# Designing a minibinder against a UPF0235 protein

The target is the UPF0235 protein DCW68_06425 from Alphaproteobacteria, possibly a single domain of it. The binding site spans several strands and their neighbouring loops, and a 78-residue minibinder faces it with two helices.

Target sequence: MMFTPTNNGLRFMVKLTPKGRKNALCGTISSPEGGEILKASVTAAPEDGKANEALIRLLSDSWDIPRATFCLTSGATSRLKGLFISGNPQALIGQAEGWPKISPGSKRK

Starting binder: SEEIEERRDFILYEAFNFIGSSLEEAAELKLSREKRRRLERLERDFERLFERYADSDDLAALRRDFARIRRALEALLQ

Predicted starting complex, target first:
Amino acid sequence: MMFTPTNNGLRFMVKLTPKGRKNALCGTISSPEGGEILKASVTAAPEDGKANEALIRLLSDSWDIPRATFCLTSGATSRLKGLFISGNPQALIGQAEGWPKISPGSKRK
Amino acid sequence: SEEIEERRDFILYEAFNFIGSSLEEAAELKLSREKRRRLERLERDFERLFERYADSDDLAALRRDFARIRRALEALLQ
Repeated sequence: MMFTPTNNGLRFMVKLTPKGRKNALCGTISSPEGGEILKASVTAAPEDGKANEALIRLLSDSWDIPRATFCLTSGATSRLKGLFISGNPQALIGQAEGWPKISPGSKRK
Repeated sequence: SEEIEERRDFILYEAFNFIGSSLEEAAELKLSREKRRRLERLERDFERLFERYADSDDLAALRRDFARIRRALEALLQ
């Protein structure tokens, strides 16, 4: 399970590769226990929160969710990051079924 | 190695979901001032797991620190 519903939104984890070739969602990694971590790459460097900002932009653009609803809750200096999307958890879970986990191989713009 | 890195990631995944859910539950309780301070310290300890073990191959230490925080949260919430 990738998303964990809470009273005020969804929690999930991302493993981020900074300084990659492109900004992209790269699928998930799964554990035998059923845990899932989203993989993403960004072109931005890791310094001064630049990669974290780029990650939030990528997620916002990919899922069509305002940037302001995302919060980095864990792992500010780690490649493994805990994130939170604020909102009604039942509505968000329904929307999440349509959110891509792998970006198309071509540029968006 | 990639194998150790993935094992580390999923220990942290387990910690994120368990401790995050427990902290959320605790925040909705009417805790005494002393218990609120203990909870705040545990929240900081939880955040430090990510910082401390980001590039560490010492999975045993990570598991011990996670277990310590888990037990302290369980005791706080009893």

All structures and binding changes here are computed, not measured. Mutations are always in the binder, and each round is compared with the reference, the best design so far.

## Round 1

Problem: What do N17P in helix 1 and E47D in helix 2 do together?

Solution: Predicted affinity falls sharply. The binder's Asn17 hydrogen-bonds to target Thr4 and its Glu47 rests against target Ser74, but the variant cannot be placed reliably. Proline may distort the helix, though the shorter Asp47 could also contribute.

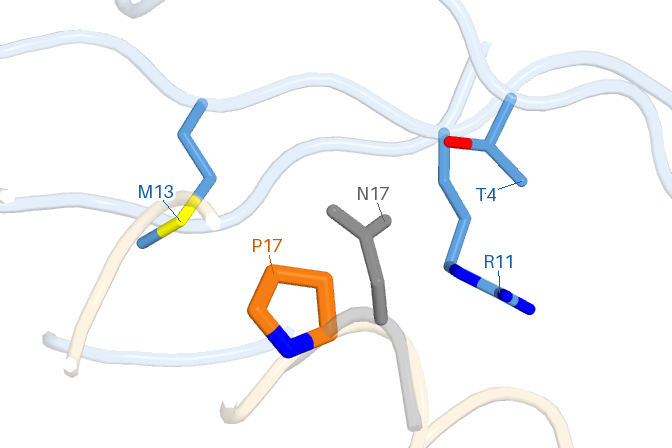
N17P laid onto the reference's pose, with the old side chain gray, the new one orange, and target Thr4, Arg11 and Met13 blue. Here and below, any dashes link polar atoms that lie close in one sampled model; a bond that most other predictions lack is treated as absent in the text.

## Round 2

Problem: How does the pair E28R and E47Q fare?

Solution: It is predicted to be neutral and is not kept. Binder position 28 only grazes target Asn7 either way. Gln47 trades packing on target Ser74 for a hydrogen bond to the Thr73 backbone, and binder Glu51 reaches target Gly75 and Ala76. Binder Arg8 nears the like-charged target Lys15, perhaps offsetting these gains.

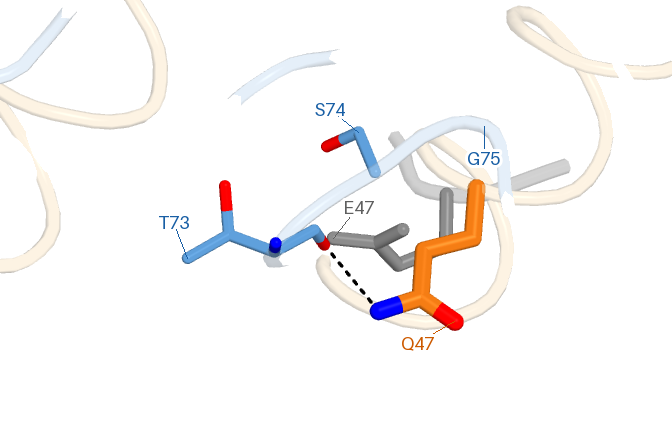
E47Q beside target Thr73, Ser74 and Gly75.

## Round 3

Problem: What follows from combining F10L with E47R?

Solution: The pair is predicted to be strongly deleterious. In the reference, binder Phe10 lies against target Ile29, Ser30, Ser31, Gly35 and Ile37; the variant has no dependable binding position. Leucine may fill that patch poorly, but Arg47's effect cannot be separated out.

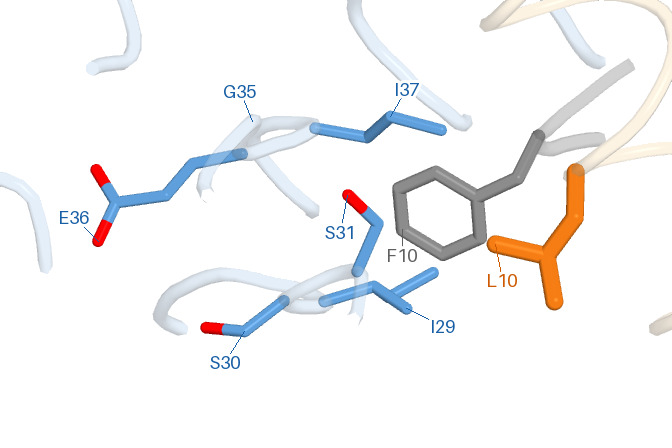
F10L near target Ile29, Gly35 and Ile37.

## Round 4

Problem: What happens with F10Q and G20W, both in helix 1?

Solution: Predicted affinity is far lower, and the binder's placement becomes uncertain. Glutamine puts a polar group where the ring packed, while tryptophan adds bulk where glycine just brushed target Arg11. Either could be responsible.

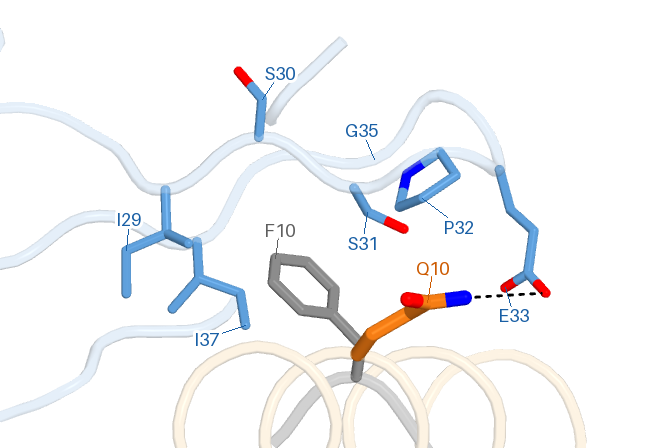
F10Q near target Ile29, Ser31 and Ile37.

## Round 5

Problem: What does S21D in helix 1 do alone?

Solution: It is predicted to improve binding and joins the reference. Serine hardly reaches target Arg11, whereas aspartate forms a salt bridge with it. Binder Asn17 also gains a hydrogen bond to that arginine. Pairing the positive charge is the likely benefit.

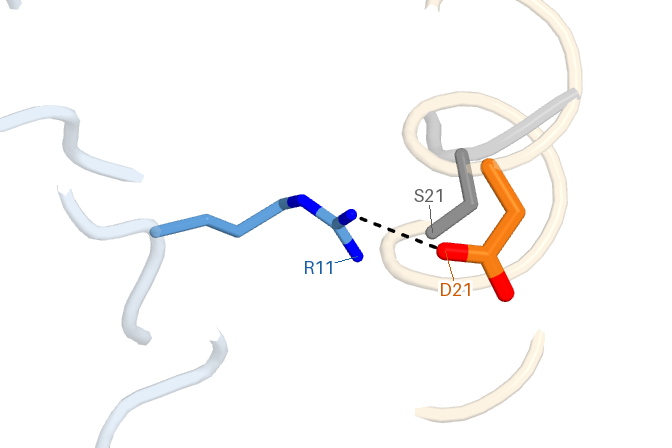
S21D beside target Arg11.

## Round 6

Problem: How does E6R, a charge reversal in helix 1, affect binding?

Solution: Predicted affinity is essentially unchanged, so the reference stands. Both side chains lean on target Ile29, a contact that presumably needs no particular charge. Binder Phe10 additionally touches target Glu36, without evident benefit.

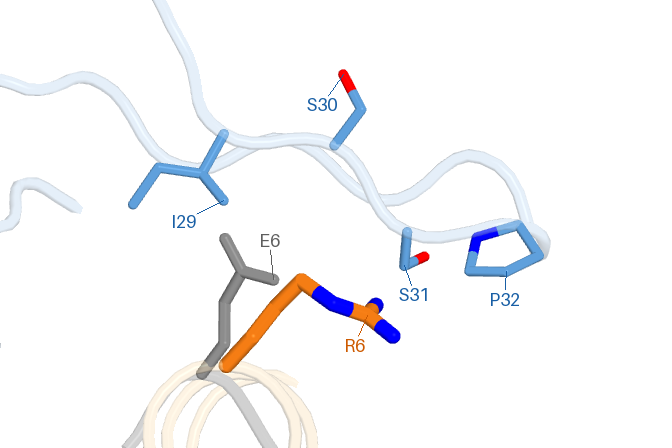
E6R near target Ile29 and Ser30.

## Round 7

Problem: What is the effect of E24P in helix 1?

Solution: The modelled interaction gets weaker. Binder Glu24 packs against target Thr6 and hydrogen-bonds to the Asn7 backbone; proline keeps no lasting contact. Binder Asp9 also loses its packing on target Leu80, suggesting that the disturbance spreads along the helix.

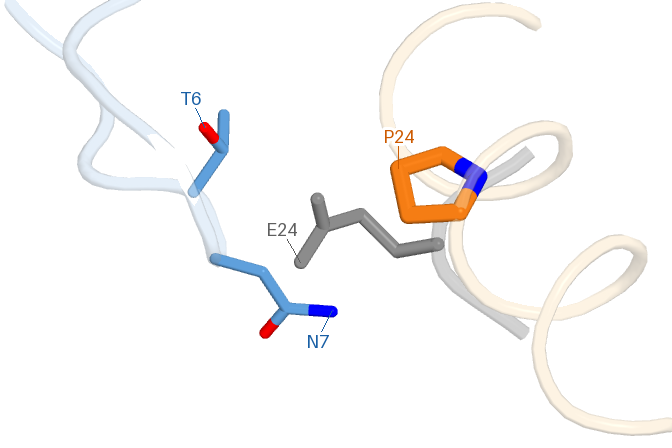
E24P beside target Thr6 and Asn7.

## Round 8

Problem: How do F10M and F50R, one in each helix, fare?

Solution: They are predicted to impair binding severely, and no trustworthy arrangement emerges. Binder Phe50 normally covers target Met13, Ser74, Gly75 and Leu80, a surface probably ill suited to a charge. With Phe10 also replaced, the blame cannot be divided.

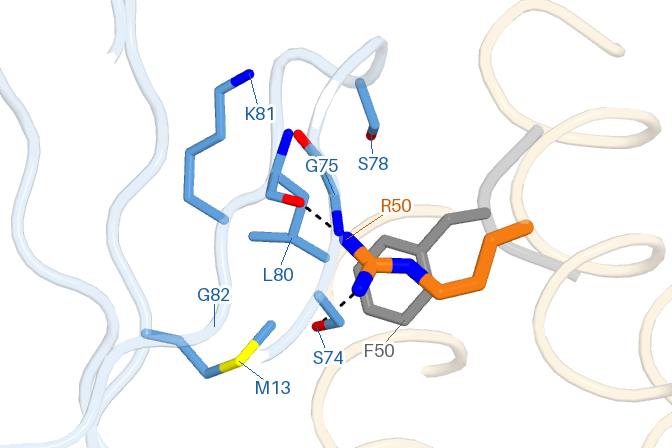
F50R near target Met13, Ser74, Gly75 and Leu80.

## Round 9

Problem: What does F10Y, which adds one hydroxyl, do?

Solution: Predicted affinity decreases greatly. Tyr10 hydrogen-bonds to the target's Ser30 backbone and packs against Ser30, Ser31 and Pro32, but leaves Ile29, Gly35 and Ile37. Binder Glu6 loses target Ile29 too. The hydroxyl seems to displace the ring from its seat, and the new bond does not compensate.

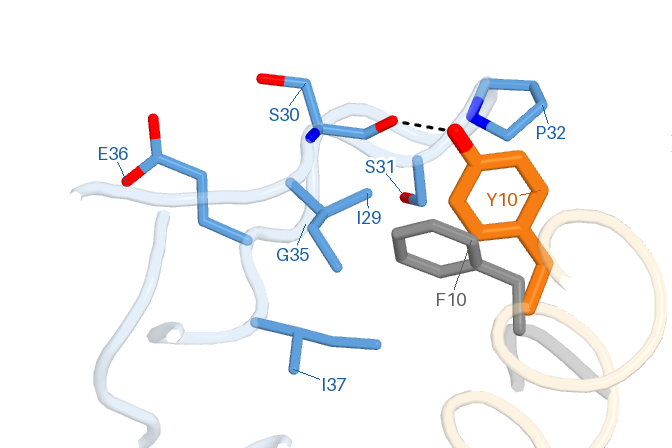
F10Y among target Ile29, Ser30, Pro32 and Ile37.

## Round 10

Problem: What results from E6R together with N17Q?

Solution: The modelled interaction gets stronger, and both mutations are carried forward. Arg6 exchanges packing on target Ile29 for a hydrogen bond to the Ser30 backbone. Gln17 retains asparagine's hydrogen bonds to target Thr4 and Arg11. Since E6R alone was neutral, glutamine is the likelier contributor, though its unchanged contacts do not explain why.

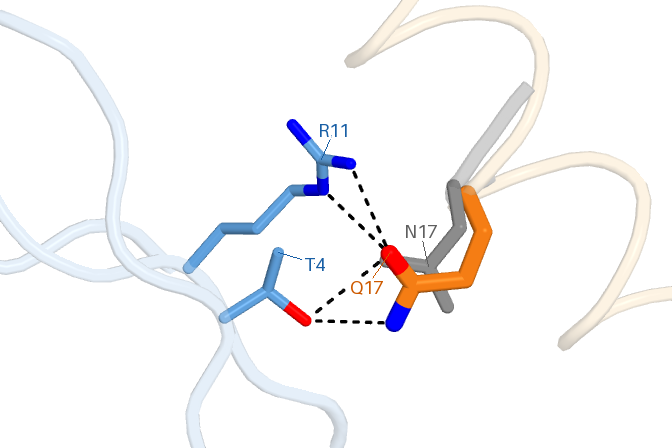
N17Q beside target Thr4 and Arg11.

## Round 11

Problem: How does F16W in helix 1 combine with E47Q?

Solution: The pair is predicted to be beneficial and enters the reference. Trp16 lays a larger ring on the same target residues: Arg11, Phe12, Met13 and Gly82. Gln47 still packs on target Ser74, but hydrogen-bonds to it and the Thr73 backbone instead of the Gly75 and Ala76 backbones. Binder Glu51 picks up target Gly75, Ala76 and Thr77, while binder Phe50 loses target Ser78. Neither mutation can be credited alone.

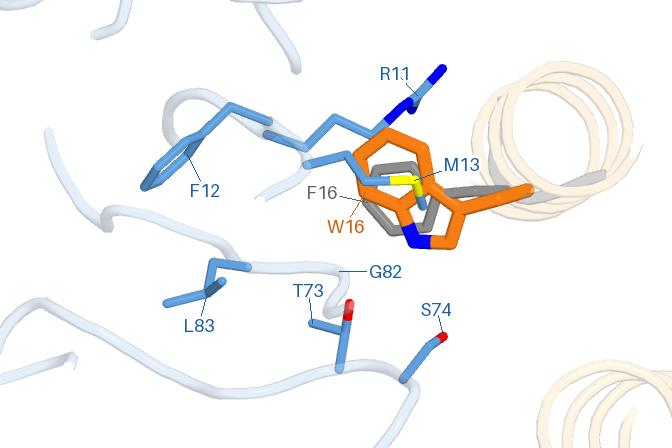
F16W near target Arg11, Phe12, Met13 and Gly82.

## Round 12

Problem: What do E5D and F10I do together?

Solution: Predicted affinity is much lower. The shorter Asp5 loses glutamate's salt bridges to target Lys15 and Arg79. Ile10 touches only target Ser31 and Pro32, and binder Glu14 approaches the like-charged target Glu33. These changes apparently outweigh a new hydrogen bond from binder Trp16 to target Ser74.

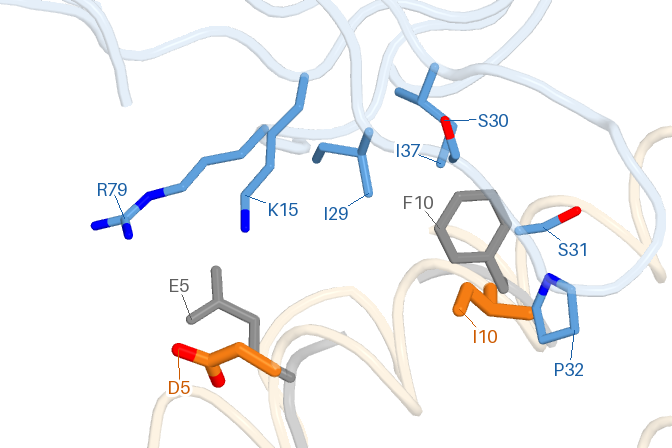
E5D and F10I with target Lys15, Arg79, Ser31 and Pro32.

## Round 13

Problem: How does F10Y behave in the current reference?

Solution: It is again predicted to be strongly deleterious. The ring contacts only target Ser31 and Pro32, and binder Arg6 loses its bond to target Ser30, although binder Trp16 gains one to target Ser74. The repeat suggests a poor local fit for tyrosine.

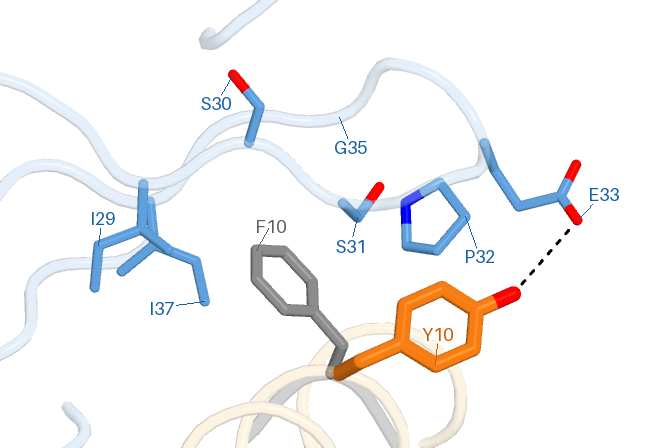
F10Y near target Ile29, Ser31, Pro32 and Ile37.

## Round 14

Problem: What happens when Q17N and Q47E restore two starting residues?

Solution: The modelled interaction gets far weaker. Asn17 holds target Arg11 but loses Thr4. Glu47 gives up target Thr73 and Ser74 for the Gly75 backbone. Binder Trp16 bonds to target Ser74 and binder Arg8 moves away from target Arg79, yet neither makes up the loss. At least one glutamine appears important, perhaps for its reach at position 17 or its hydrogen-donating amide at 47.

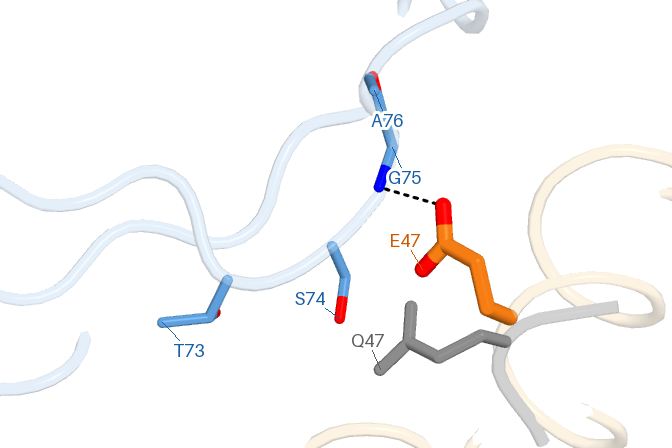
Q47E beside target Thr73, Ser74 and Gly75.

## Round 15

Problem: What does the reversion R6E do?

Solution: It is predicted to be neutral, and Arg6 stays. Glutamate swaps the bond to the target's Ser30 backbone for packing on Ile29. The two seem interchangeable, which supports Gln17 as the source of the gain in round 10.

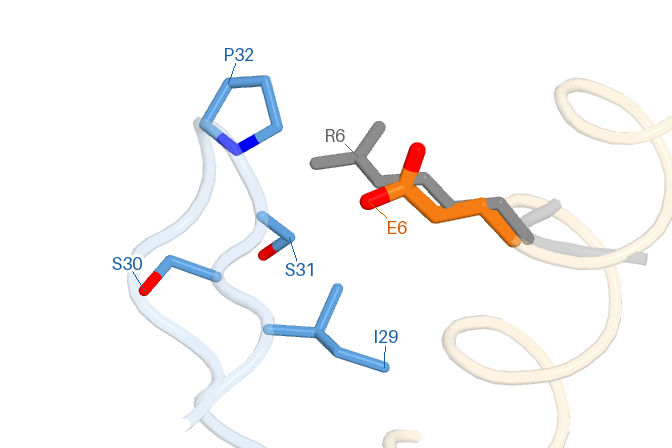
R6E near target Ile29 and Ser30.

## Round 16

Problem: How does R6Q fare with F10V?

Solution: Predicted affinity decreases steeply. Gln6 only skims target Ser30, Val10 reaches just target Ser31 and Pro32, and binder Glu14 presses against the like-charged target Glu33. Given position 6's earlier tolerance, losing the phenyl ring is the likelier cause.

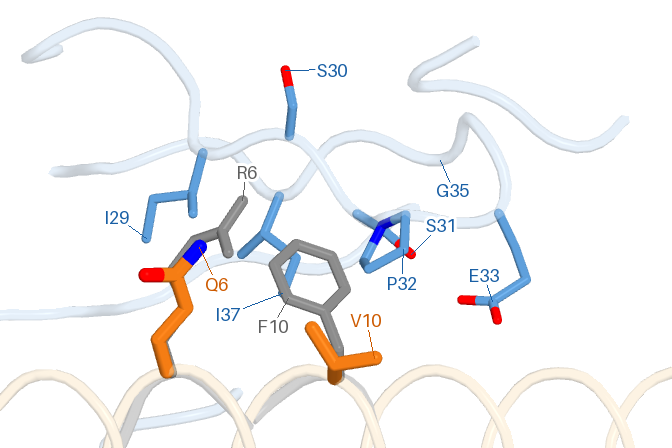
F10V and R6Q near target Ile29, Ser30, Ser31 and Pro32.

## What this target wants

The best design comes from round 11 and carries E6R, F16W, N17Q, S21D and E47Q. Its predicted affinity is far higher than the starting binder's, and its interface is modelled with confidence.

Final binder: SEEIERRRDFILYEAWQFIGDSLEEAAELKLSREKRRRLERLERDFQRLFERYADSDDLAALRRDFARIRRALEALLQ

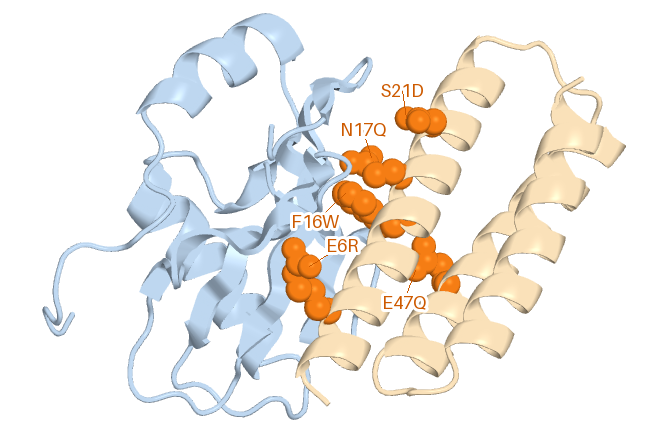
The final complex, with the target pale blue, the binder pale orange and side chains that differ from the start as orange spheres.

The predictions favor an aromatic core. Binder Phe10 belongs against target Ile29, Gly35 and Ile37: every variant replacing it does far worse, though only tyrosine is tried alone. Binder Trp16 and Phe50 both pack on target Met13, as does the untested binder Tyr13.

Around that core, they favor polar side chains that reach their partners: Asp21 for target Arg11, Gln17 for target Thr4 and Arg11, and Glu24 for target Thr6 and Asn7. With less direct evidence, they support Gln47 for target Thr73 and Ser74, and Glu5 for target Lys15 and Arg79. Binder position 6 accepts either charge.

The predictions argue against proline at the contact positions tried in helix 1, and against trading Phe10's snug packing for an extra hydrogen bond or a smaller side chain.